Tuning a minibinder against a peptidase inhibitor of family I36

The starting design is a helical minibinder of 80 residues that rests mainly its first two helices against loops and nearby strands of the target, a family I36 peptidase inhibitor from Nocardiopsaceae. Every complex described here is a computed model, and every binding outcome is a prediction, not a measurement.

Target sequence: MATEASLARLLAIPVAALFLGSATAAPAAAADEQPCVFDGEYQTLPTGRSIAVERCPDWSPRPDGRIPVYESPHGGTAVGWLNETGPRANWYVCQVSGARQDLSGYWNTWWALTRSDTGAWGWVNEVYFRGGGNGEADGGLAGDCPRLE

Starting binder sequence: MPDFDDMTNNQLFRAANAALRDADDGKSNIPKDVIKKLKKIRKDYAENGVSVKEAAKRLRKLYKKHSKDFKKYYDKYKDQ

Modelled complex:
Amino acid sequence: MATEASLARLLAIPVAALFLGSATAAPAAAADEQPCVFDGEYQTLPTGRSIAVERCPDWSPRPDGRIPVYESPHGGTAVGWLNETGPRANWYVCQVSGARQDLSGYWNTWWALTRSDTGAWGWVNEVYFRGGGNGEADGGLAGDCPRLE
Amino acid sequence: MPDFDDMTNNQLFRAANAALRDADDGKSNIPKDVIKKLKKIRKDYAENGVSVKEAAKRLRKLYKKHSKDFKKYYDKYKDQ
Repeated sequence: MATEASLARLLAIPVAALFLGSATAAPAAAADEQPCVFDGEYQTLPTGRSIAVERCPDWSPRPDGRIPVYESPHGGTAVGWLNETGPRANWYVCQVSGARQDLSGYWNTWWALTRSDTGAWGWVNEVYFRGGGNGEADGGLAGDCPRLE
Repeated sequence: MPDFDDMTNNQLFRAANAALRDADDGKSNIPKDVIKKLKKIRKDYAENGVSVKEAAKRLRKLYKKHSKDFKKYYDKYKDQ
């Protein structure tokens, strides 16, 4: 199977006649996963409880390069920002399902808990994660989110 | 009988993160030498340029070699 096809070619194929046009085999979205990683790092919740966090490769196509952190996994008002992105720039605690957010042709319904630049805890839509496909939960984050209060 | 060949890369990583969290929390029954190998795979992926595909291959190999130790995490994550 499929695999055919090593060439990474970005996209095209045959075949009916040996064309490159059908290379929409791009299920590659799942193949480009970049799961979060737990590396022994902990953070303190507002309650004082220590909790494990994971580094999740992320990105932002916004002109300001930032990721909005929302008060709710359903969007609403941003309570702050993540001001840098990268393969290990930010940490996240857990993830939950919530509202859909669209970004640059991608979308997700999964949201990850973190702390913003203002110190407020909040939710980032996982469309800002580099890996995974639309609507997919992250491969590394836990689903059990702690209570903040 | 876990069949770690049927886990996706995401599932392999979720299992690894959970096993390492359990070890840090003192709740792991996985031998310390196996935990050390797991930490090395994580470090190689996170810091030393090893691709997701190669790291997943190493995770799968480690899980197969210690399948009894990782069965709990297979059972939890294979269907997620």

On the binder's first helix, Phe13 lies against target Pro35, Asn17 hydrogen-bonds to the target's backbone, and Leu20, Arg21 and Asp24 gather around target Phe38. From the second helix, Arg42 and Tyr45 meet target Val37. The surrounding target surface is rich in acidic residues. All mutations are in the binder, and each design is built from and compared with the best so far, called the reference.

The first mutation, Arg42→Lys, replaces an arginine that touches target Val37, hydrogen-bonds to the Phe38 backbone and forms a salt bridge with Asp39. The predicted effect is negative. The variant cannot be placed reliably on the target. Lysine keeps the charge, but in this setting it may be unable to serve several partners as arginine's broad tip does.

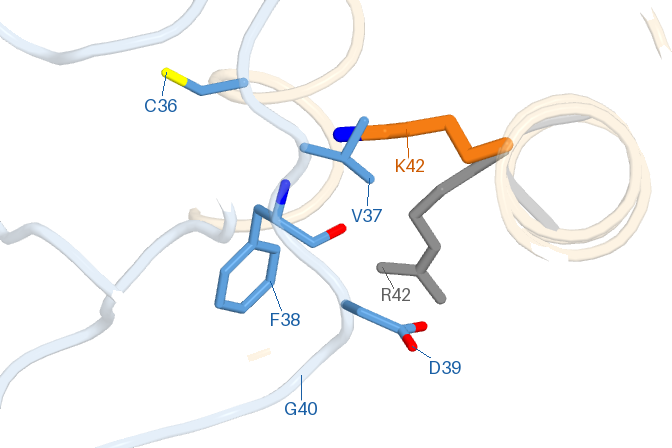
Arg42→Lys overlaid on the reference pose near target Val37, Phe38 and Asp39, with the old side chain gray, the new one orange and target residues blue. In every panel, a dashed line is a polar contact in that particular model; the description keeps to bonds found in a majority of the models.

Phe13→Val removes the aromatic ring that lies on target Pro35. It is predicted to diminish binding sharply, and no dependable binding arrangement emerges. Aromatic rings stack well on proline, and valine is probably too short to cover it, besides being less suited to a helix.

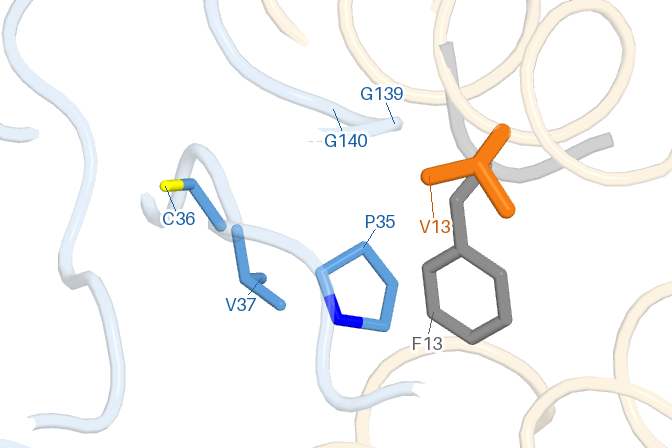
Phe13→Val beside target Pro35, Val37 and Gly139.

Leu20→Gln puts a polar side chain where leucine touches target Phe38. This is predicted to boost binding greatly, and the design becomes the reference. Gln20 still touches Phe38, but the binder shifts: its Arg21 gains target Ile51 and a hydrogen bond to the Ala52 backbone, while its Asn17 gives up bonds to the target's Cys36 and Phe38 backbone. Glutamine may suit a partly exposed site, lying against the ring while its amide stays hydrated.

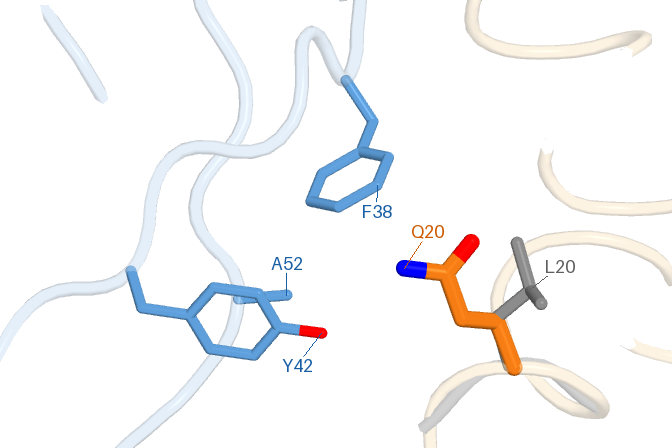
Leu20→Gln near target Phe38, Tyr42 and Ala52, with the old binder overlaid on the new pose.

Asp6→Lys + Lys43→Asp reverses two charges, one in a loop with no lasting target contact and one that grazes target Phe38. The pair is predicted to be very damaging. The binder moves, Lys6 finds no steady partner, and Asp43 sits near target Asp39. Repulsion between these acids could contribute, but neither mutation is tested alone.

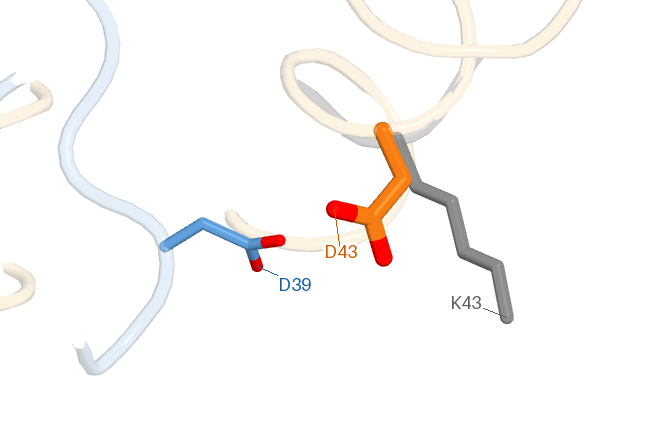
Lys43→Asp near target Asp39, with the old binder overlaid on the new pose.

In Phe13→Trp + Val52→Tyr, two residues resting on target Pro35 grow larger. The predicted effect is strongly negative. Trp13 keeps the old contacts with target Pro35 and Gly139, and Tyr52 extends to target Asp32 and Glu33, but binder Asn9 loses its hydrogen bond to Glu33. The added bulk may crowd this loop, so touching more of the target is not necessarily a gain.

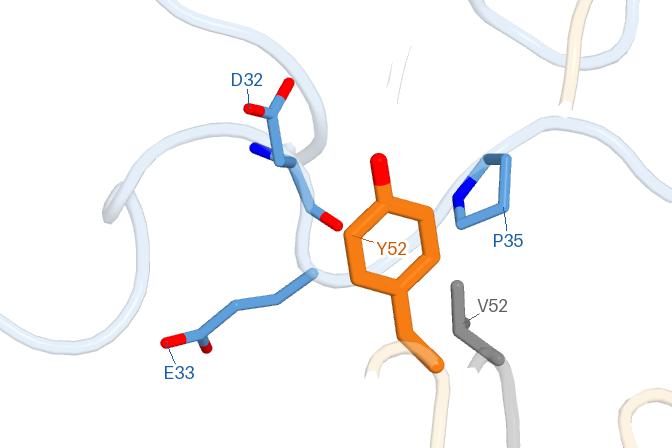
Val52→Tyr beside target Asp32, Glu33 and Pro35.

Arg42→Lys + Lys43→Asp combines two mutations seen earlier. In the current reference, Arg42 touches target Phe38 and pairs with target Glu54, while Lys43 only brushes Phe38. The combination is predicted to be advantageous and is carried forward alongside Gln20. The binder shifts again, with Lys42 touching target Val37 and bonding to the Phe38 backbone, and binder Asn17 regaining its bonds to the Cys36 and Phe38 backbone. That recovered fit may outweigh having Asp43 near target Asp39. Both mutations appeared in poorer designs before, which suggests that their effects depend on the surrounding sequence.

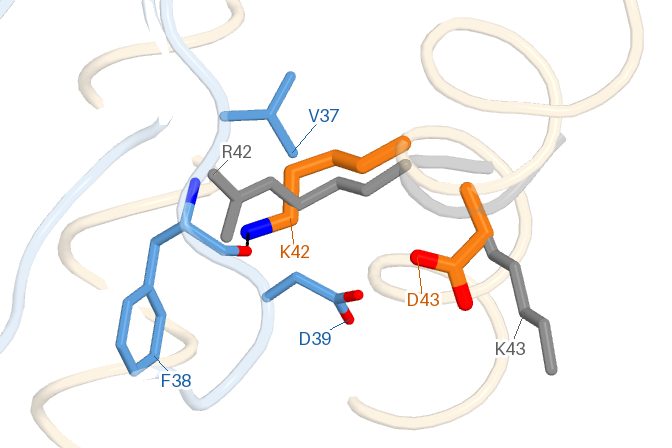
Arg42→Lys + Lys43→Asp near target Val37, Phe38 and Asp39, with the old binder overlaid on the new pose.

Asn10→Leu + Asp25→Glu alters both ends of the first helix. Asn10 contacts target Glu33, Gly139 and Gly140, and Asp25 scarcely reaches target Tyr42. The predicted effect is positive, making this the new reference. Leu10 settles against target Glu33, Pro35 and Asp138, and Glu25 takes over from binder Asp24 in hydrogen-bonding to target Tyr42. Nonpolar cover for the proline and glutamate's longer reach are both plausible benefits, though their shares cannot be separated.

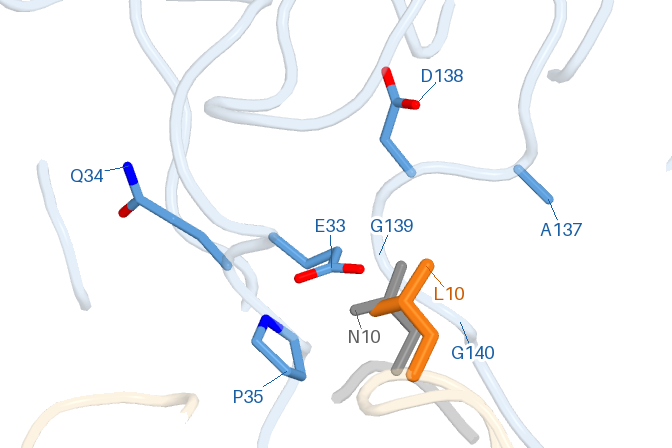
Asn10→Leu among target Glu33, Pro35 and Asp138.

Leu10→Ala + Lys53→Glu trims that leucine and reverses a charge at the fringe of target Asp32. Binding is predicted to diminish. Ala10 only skims the target, and Glu53 has no stable contact. Lost packing at target Pro35 is a likely cause, although another acid near an acidic surface could also matter.

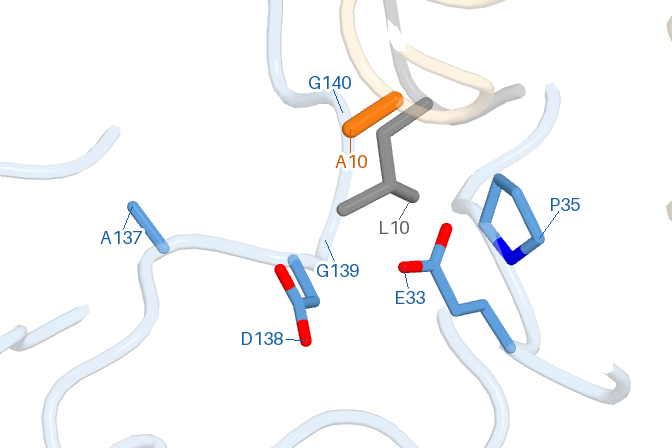
Leu10→Ala near target Glu33, Pro35 and Asp138.

Leu10→Lys + Asn17→Met changes the same leucine together with the asparagine that bonds to target Glu54 and the backbone of Cys36 and Phe38. This is predicted to be severely damaging, and the binder's placement becomes uncertain. Methionine cannot reproduce the amide's hydrogen bonds, which may explain the result, but lysine could also be a poor substitute beside target Pro35.

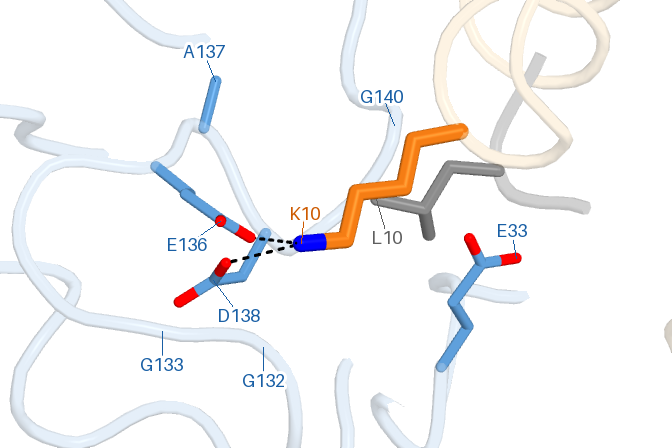
Leu10→Lys with target Glu33, Glu136 and Asp138.

Lys42→His exchanges the lysine that touches target Val37 and bonds to the Phe38 backbone. The predicted effect is large and negative. His42 touches both target residues but makes no such bond, and binder Tyr45 loses its own bond to the target's Pro35 backbone. A shorter, mostly neutral ring seems unable to replace a long, positively charged hydrogen-bond donor.

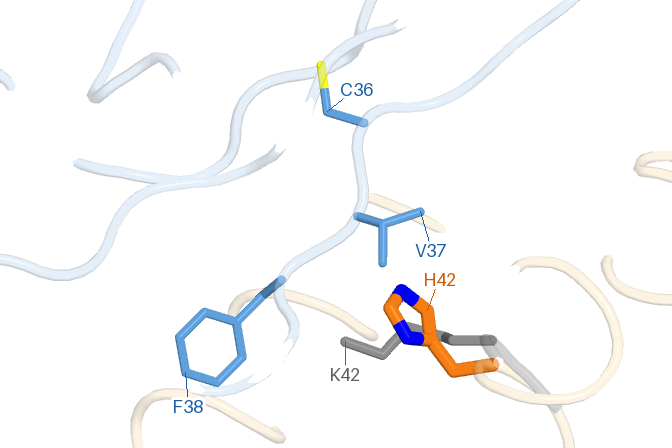
Lys42→His beside target Cys36, Val37 and Phe38.

Leu10→Ala + Arg21→Asn shortens the leucine on target Pro35 and the arginine lying across target Phe38 and Ala52. Together they are predicted to diminish binding greatly, leaving no trustworthy complex to inspect. The drop exceeds that of the other Ala10 design, hinting that the length or charge of Arg21 matters.

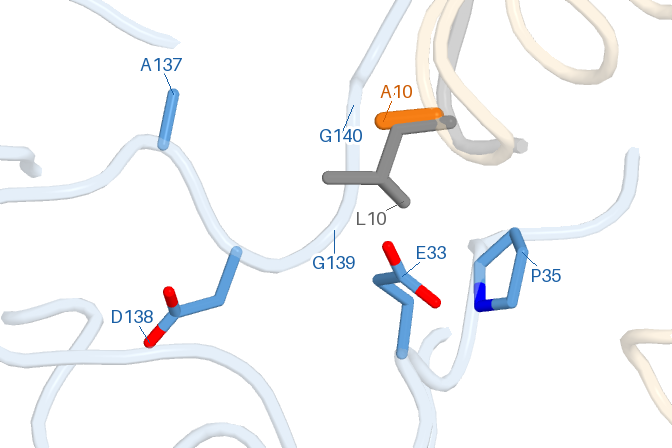
Leu10→Ala overlaid on the reference pose near target Glu33, Pro35 and Asp138.

Glu25→Asn + Tyr45→Leu replaces the glutamate bonded to target Tyr42 and the tyrosine that covers target Pro35 and Val37 while bonding to the Pro35 backbone. The pair is predicted to be highly damaging. Both new side chains hardly reach the target, and binder Asn17 also loses target Glu54. Shortening probably loosens two separate parts of the interface at once.

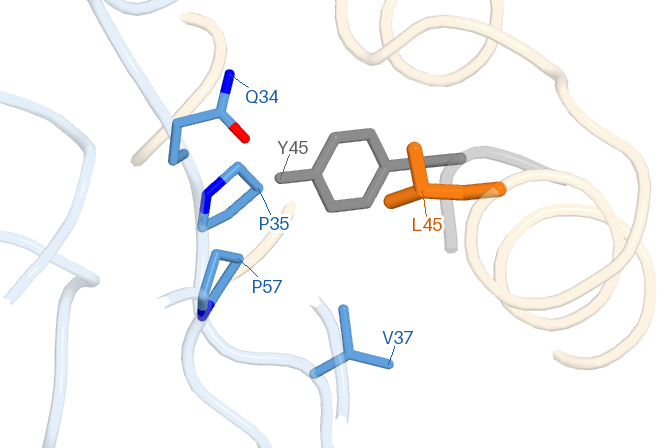
Tyr45→Leu near target Pro35, Val37 and Pro57.

Lys39→His + Tyr45→Val changes that tyrosine again, along with the binder lysine that forms a salt bridge to target Asp39. The predicted effect is strongly negative. His39 only grazes the aspartate, and Val45 holds no lasting contact. Both designs lacking Tyr45 fare badly, consistent with a need for its ring and hydroxyl, though each also removes another interaction.

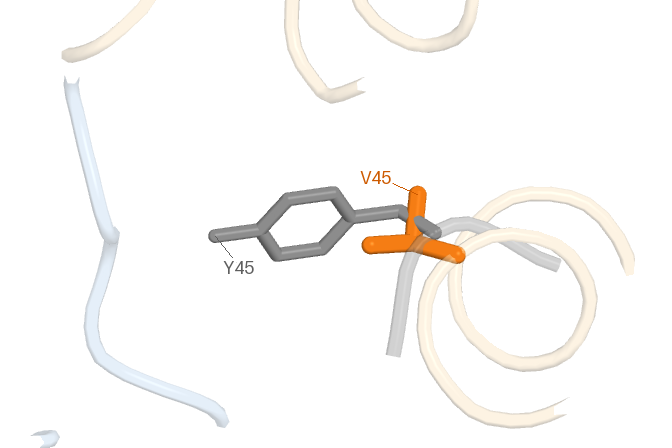
Tyr45→Val, with the old binder overlaid on the new pose and no target residue close enough to draw.

Asp43→Thr + Ala46→Thr replaces the acid near target Asp39 and an alanine whose backbone bonds to target Arg88. These mutations are predicted to be tolerated, with about the same binding, so the reference stays. Thr43 has no steady contact, and Thr46 touches target Val37. Relief of charge repulsion may be offset by binder Tyr45 losing its hydrogen bond to target Pro35.

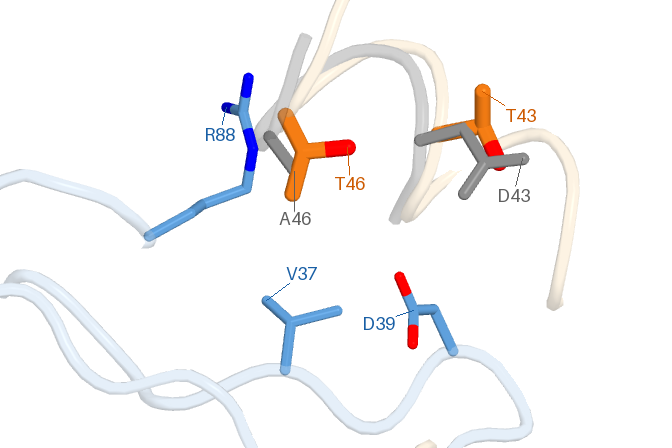
Asp43→Thr + Ala46→Thr with target Val37, Asp39 and Arg88.

Leu10→Phe + Ala18→Trp puts aromatic rings in place of the leucine against target Glu33, Pro35 and Asp138 and an alanine just within reach of target Ala142. The change is predicted to diminish binding. Phe10 keeps leucine's contacts and adds target Gly139, while Trp18 still only brushes Ala142. The contacts do not explain the decline.

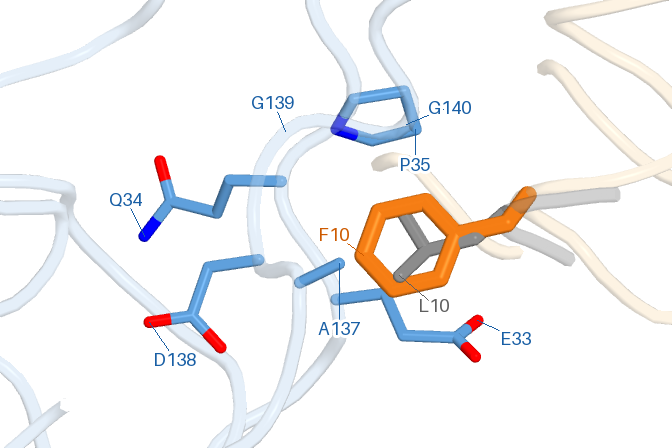
Leu10→Phe among target Glu33, Pro35, Asp138 and Gly139.

Asn17→Leu + Lys53→Arg swaps the asparagine bonded to the target's backbone for a nonpolar residue of similar size, and makes a conservative change at the edge of target Asp32. The predicted effect is heavily negative, with no reliable docked position. As with methionine, the loss of hydrogen bonds at position 17 is the likeliest reason, although neither replacement is made alone.

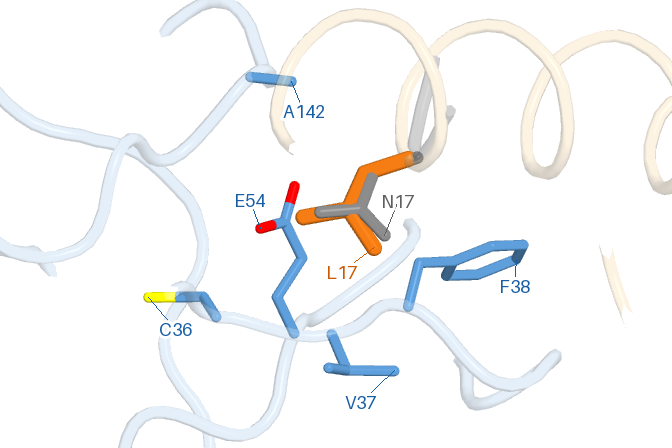
Asn17→Leu overlaid on the reference pose near target Cys36, Phe38 and Glu54.

Gln20→Phe + Arg21→Met makes two neighbors of target Phe38 hydrophobic, including the arginine that also touches target Ala52. This is predicted to be damaging. Both positions keep their contacts and Met21 adds target Glu54, while binder Lys42 trades its backbone bond for a salt bridge with target Asp39. This patch may prefer side chains with polar tips.

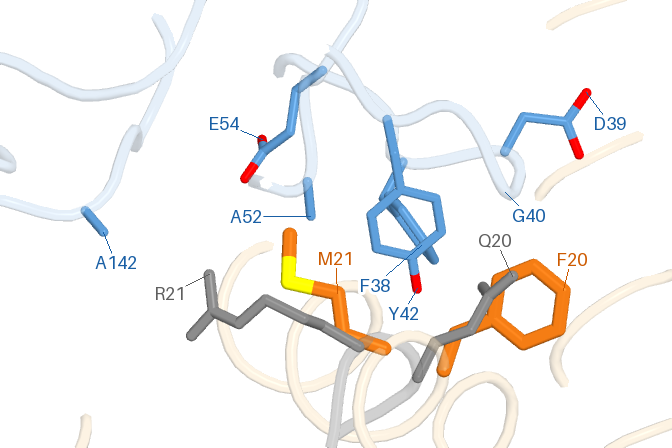
Gln20→Phe + Arg21→Met around target Phe38, Ala52 and Glu54.

Gln20→Phe alone changes the glutamine on target Phe38 and leaves binder Arg21 intact. The predicted effect is negative, so this mutation carries a cost without Met21. Phe20 still touches Phe38, but binder Tyr45 loses its bond to the target's Pro35 backbone. Leucine and phenylalanine both trail glutamine, which suggests that polarity is useful here even beside an aromatic ring.

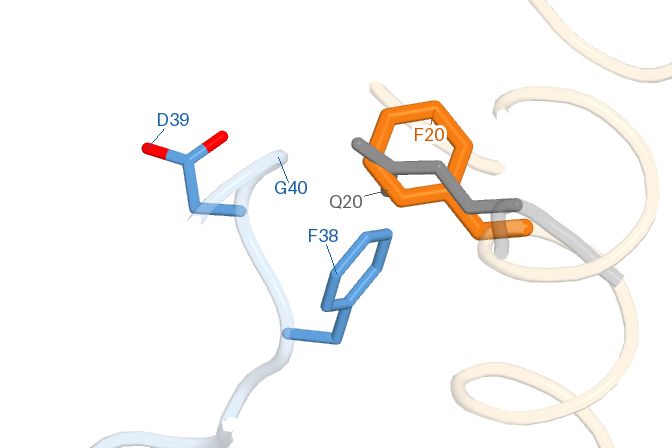
Gln20→Phe beside target Phe38, Asp39 and Gly40.

The best design overall carries Asn10→Leu + Leu20→Gln + Asp25→Glu + Arg42→Lys + Lys43→Asp. It is predicted to bind far better than the start, and its interface is modeled with confidence.

Final binder sequence: MPDFDDMTNLQLFRAANAAQRDADEGKSNIPKDVIKKLKKIKDDYAENGVSVKEAAKRLRKLYKKHSKDFKKYYDKYKDQ

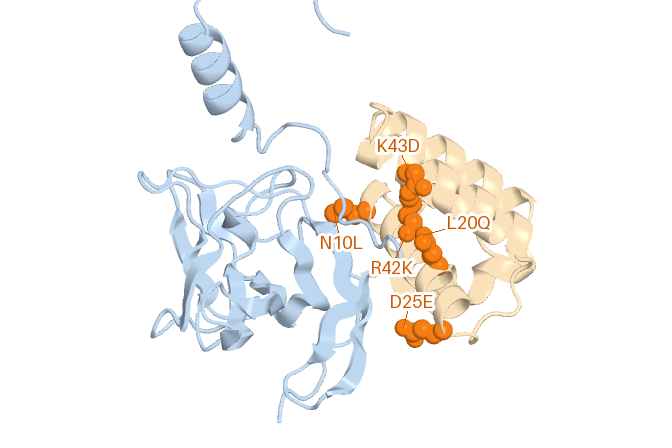
The final complex, with the target pale blue, the binder pale orange and the side chains that differ from the start shown as orange spheres.

The predictions favor a binder that grips the target loop from Pro35 to Phe38 through both packing and hydrogen bonds to its backbone. On the binder's first helix, that means phenylalanine at 13 against target Pro35, asparagine at 17 for the backbone, and glutamine at 20 beside target Phe38. On the second helix, it means a long, positive donor at 42, with lysine or arginine preferred according to context, and tyrosine at 45. Leucine at 10, arginine at 21 and glutamate at 25 extend the interface, and binder Lys39 pairs with target Asp39. The evidence is most direct for positions 13, 20 and 42, which are mutated singly, while the rest is inferred from pairs.

The predictions disfavor valine at binder position 13, hydrophobic residues at 17 or 20, histidine at 42, and shorter side chains at 10, 21, 25 or 45. Extra aromatic bulk brings no predicted gain even when it adds contacts, whereas an acid near target Asp39 can be accommodated when the hydrogen bonds to the loop are well supported.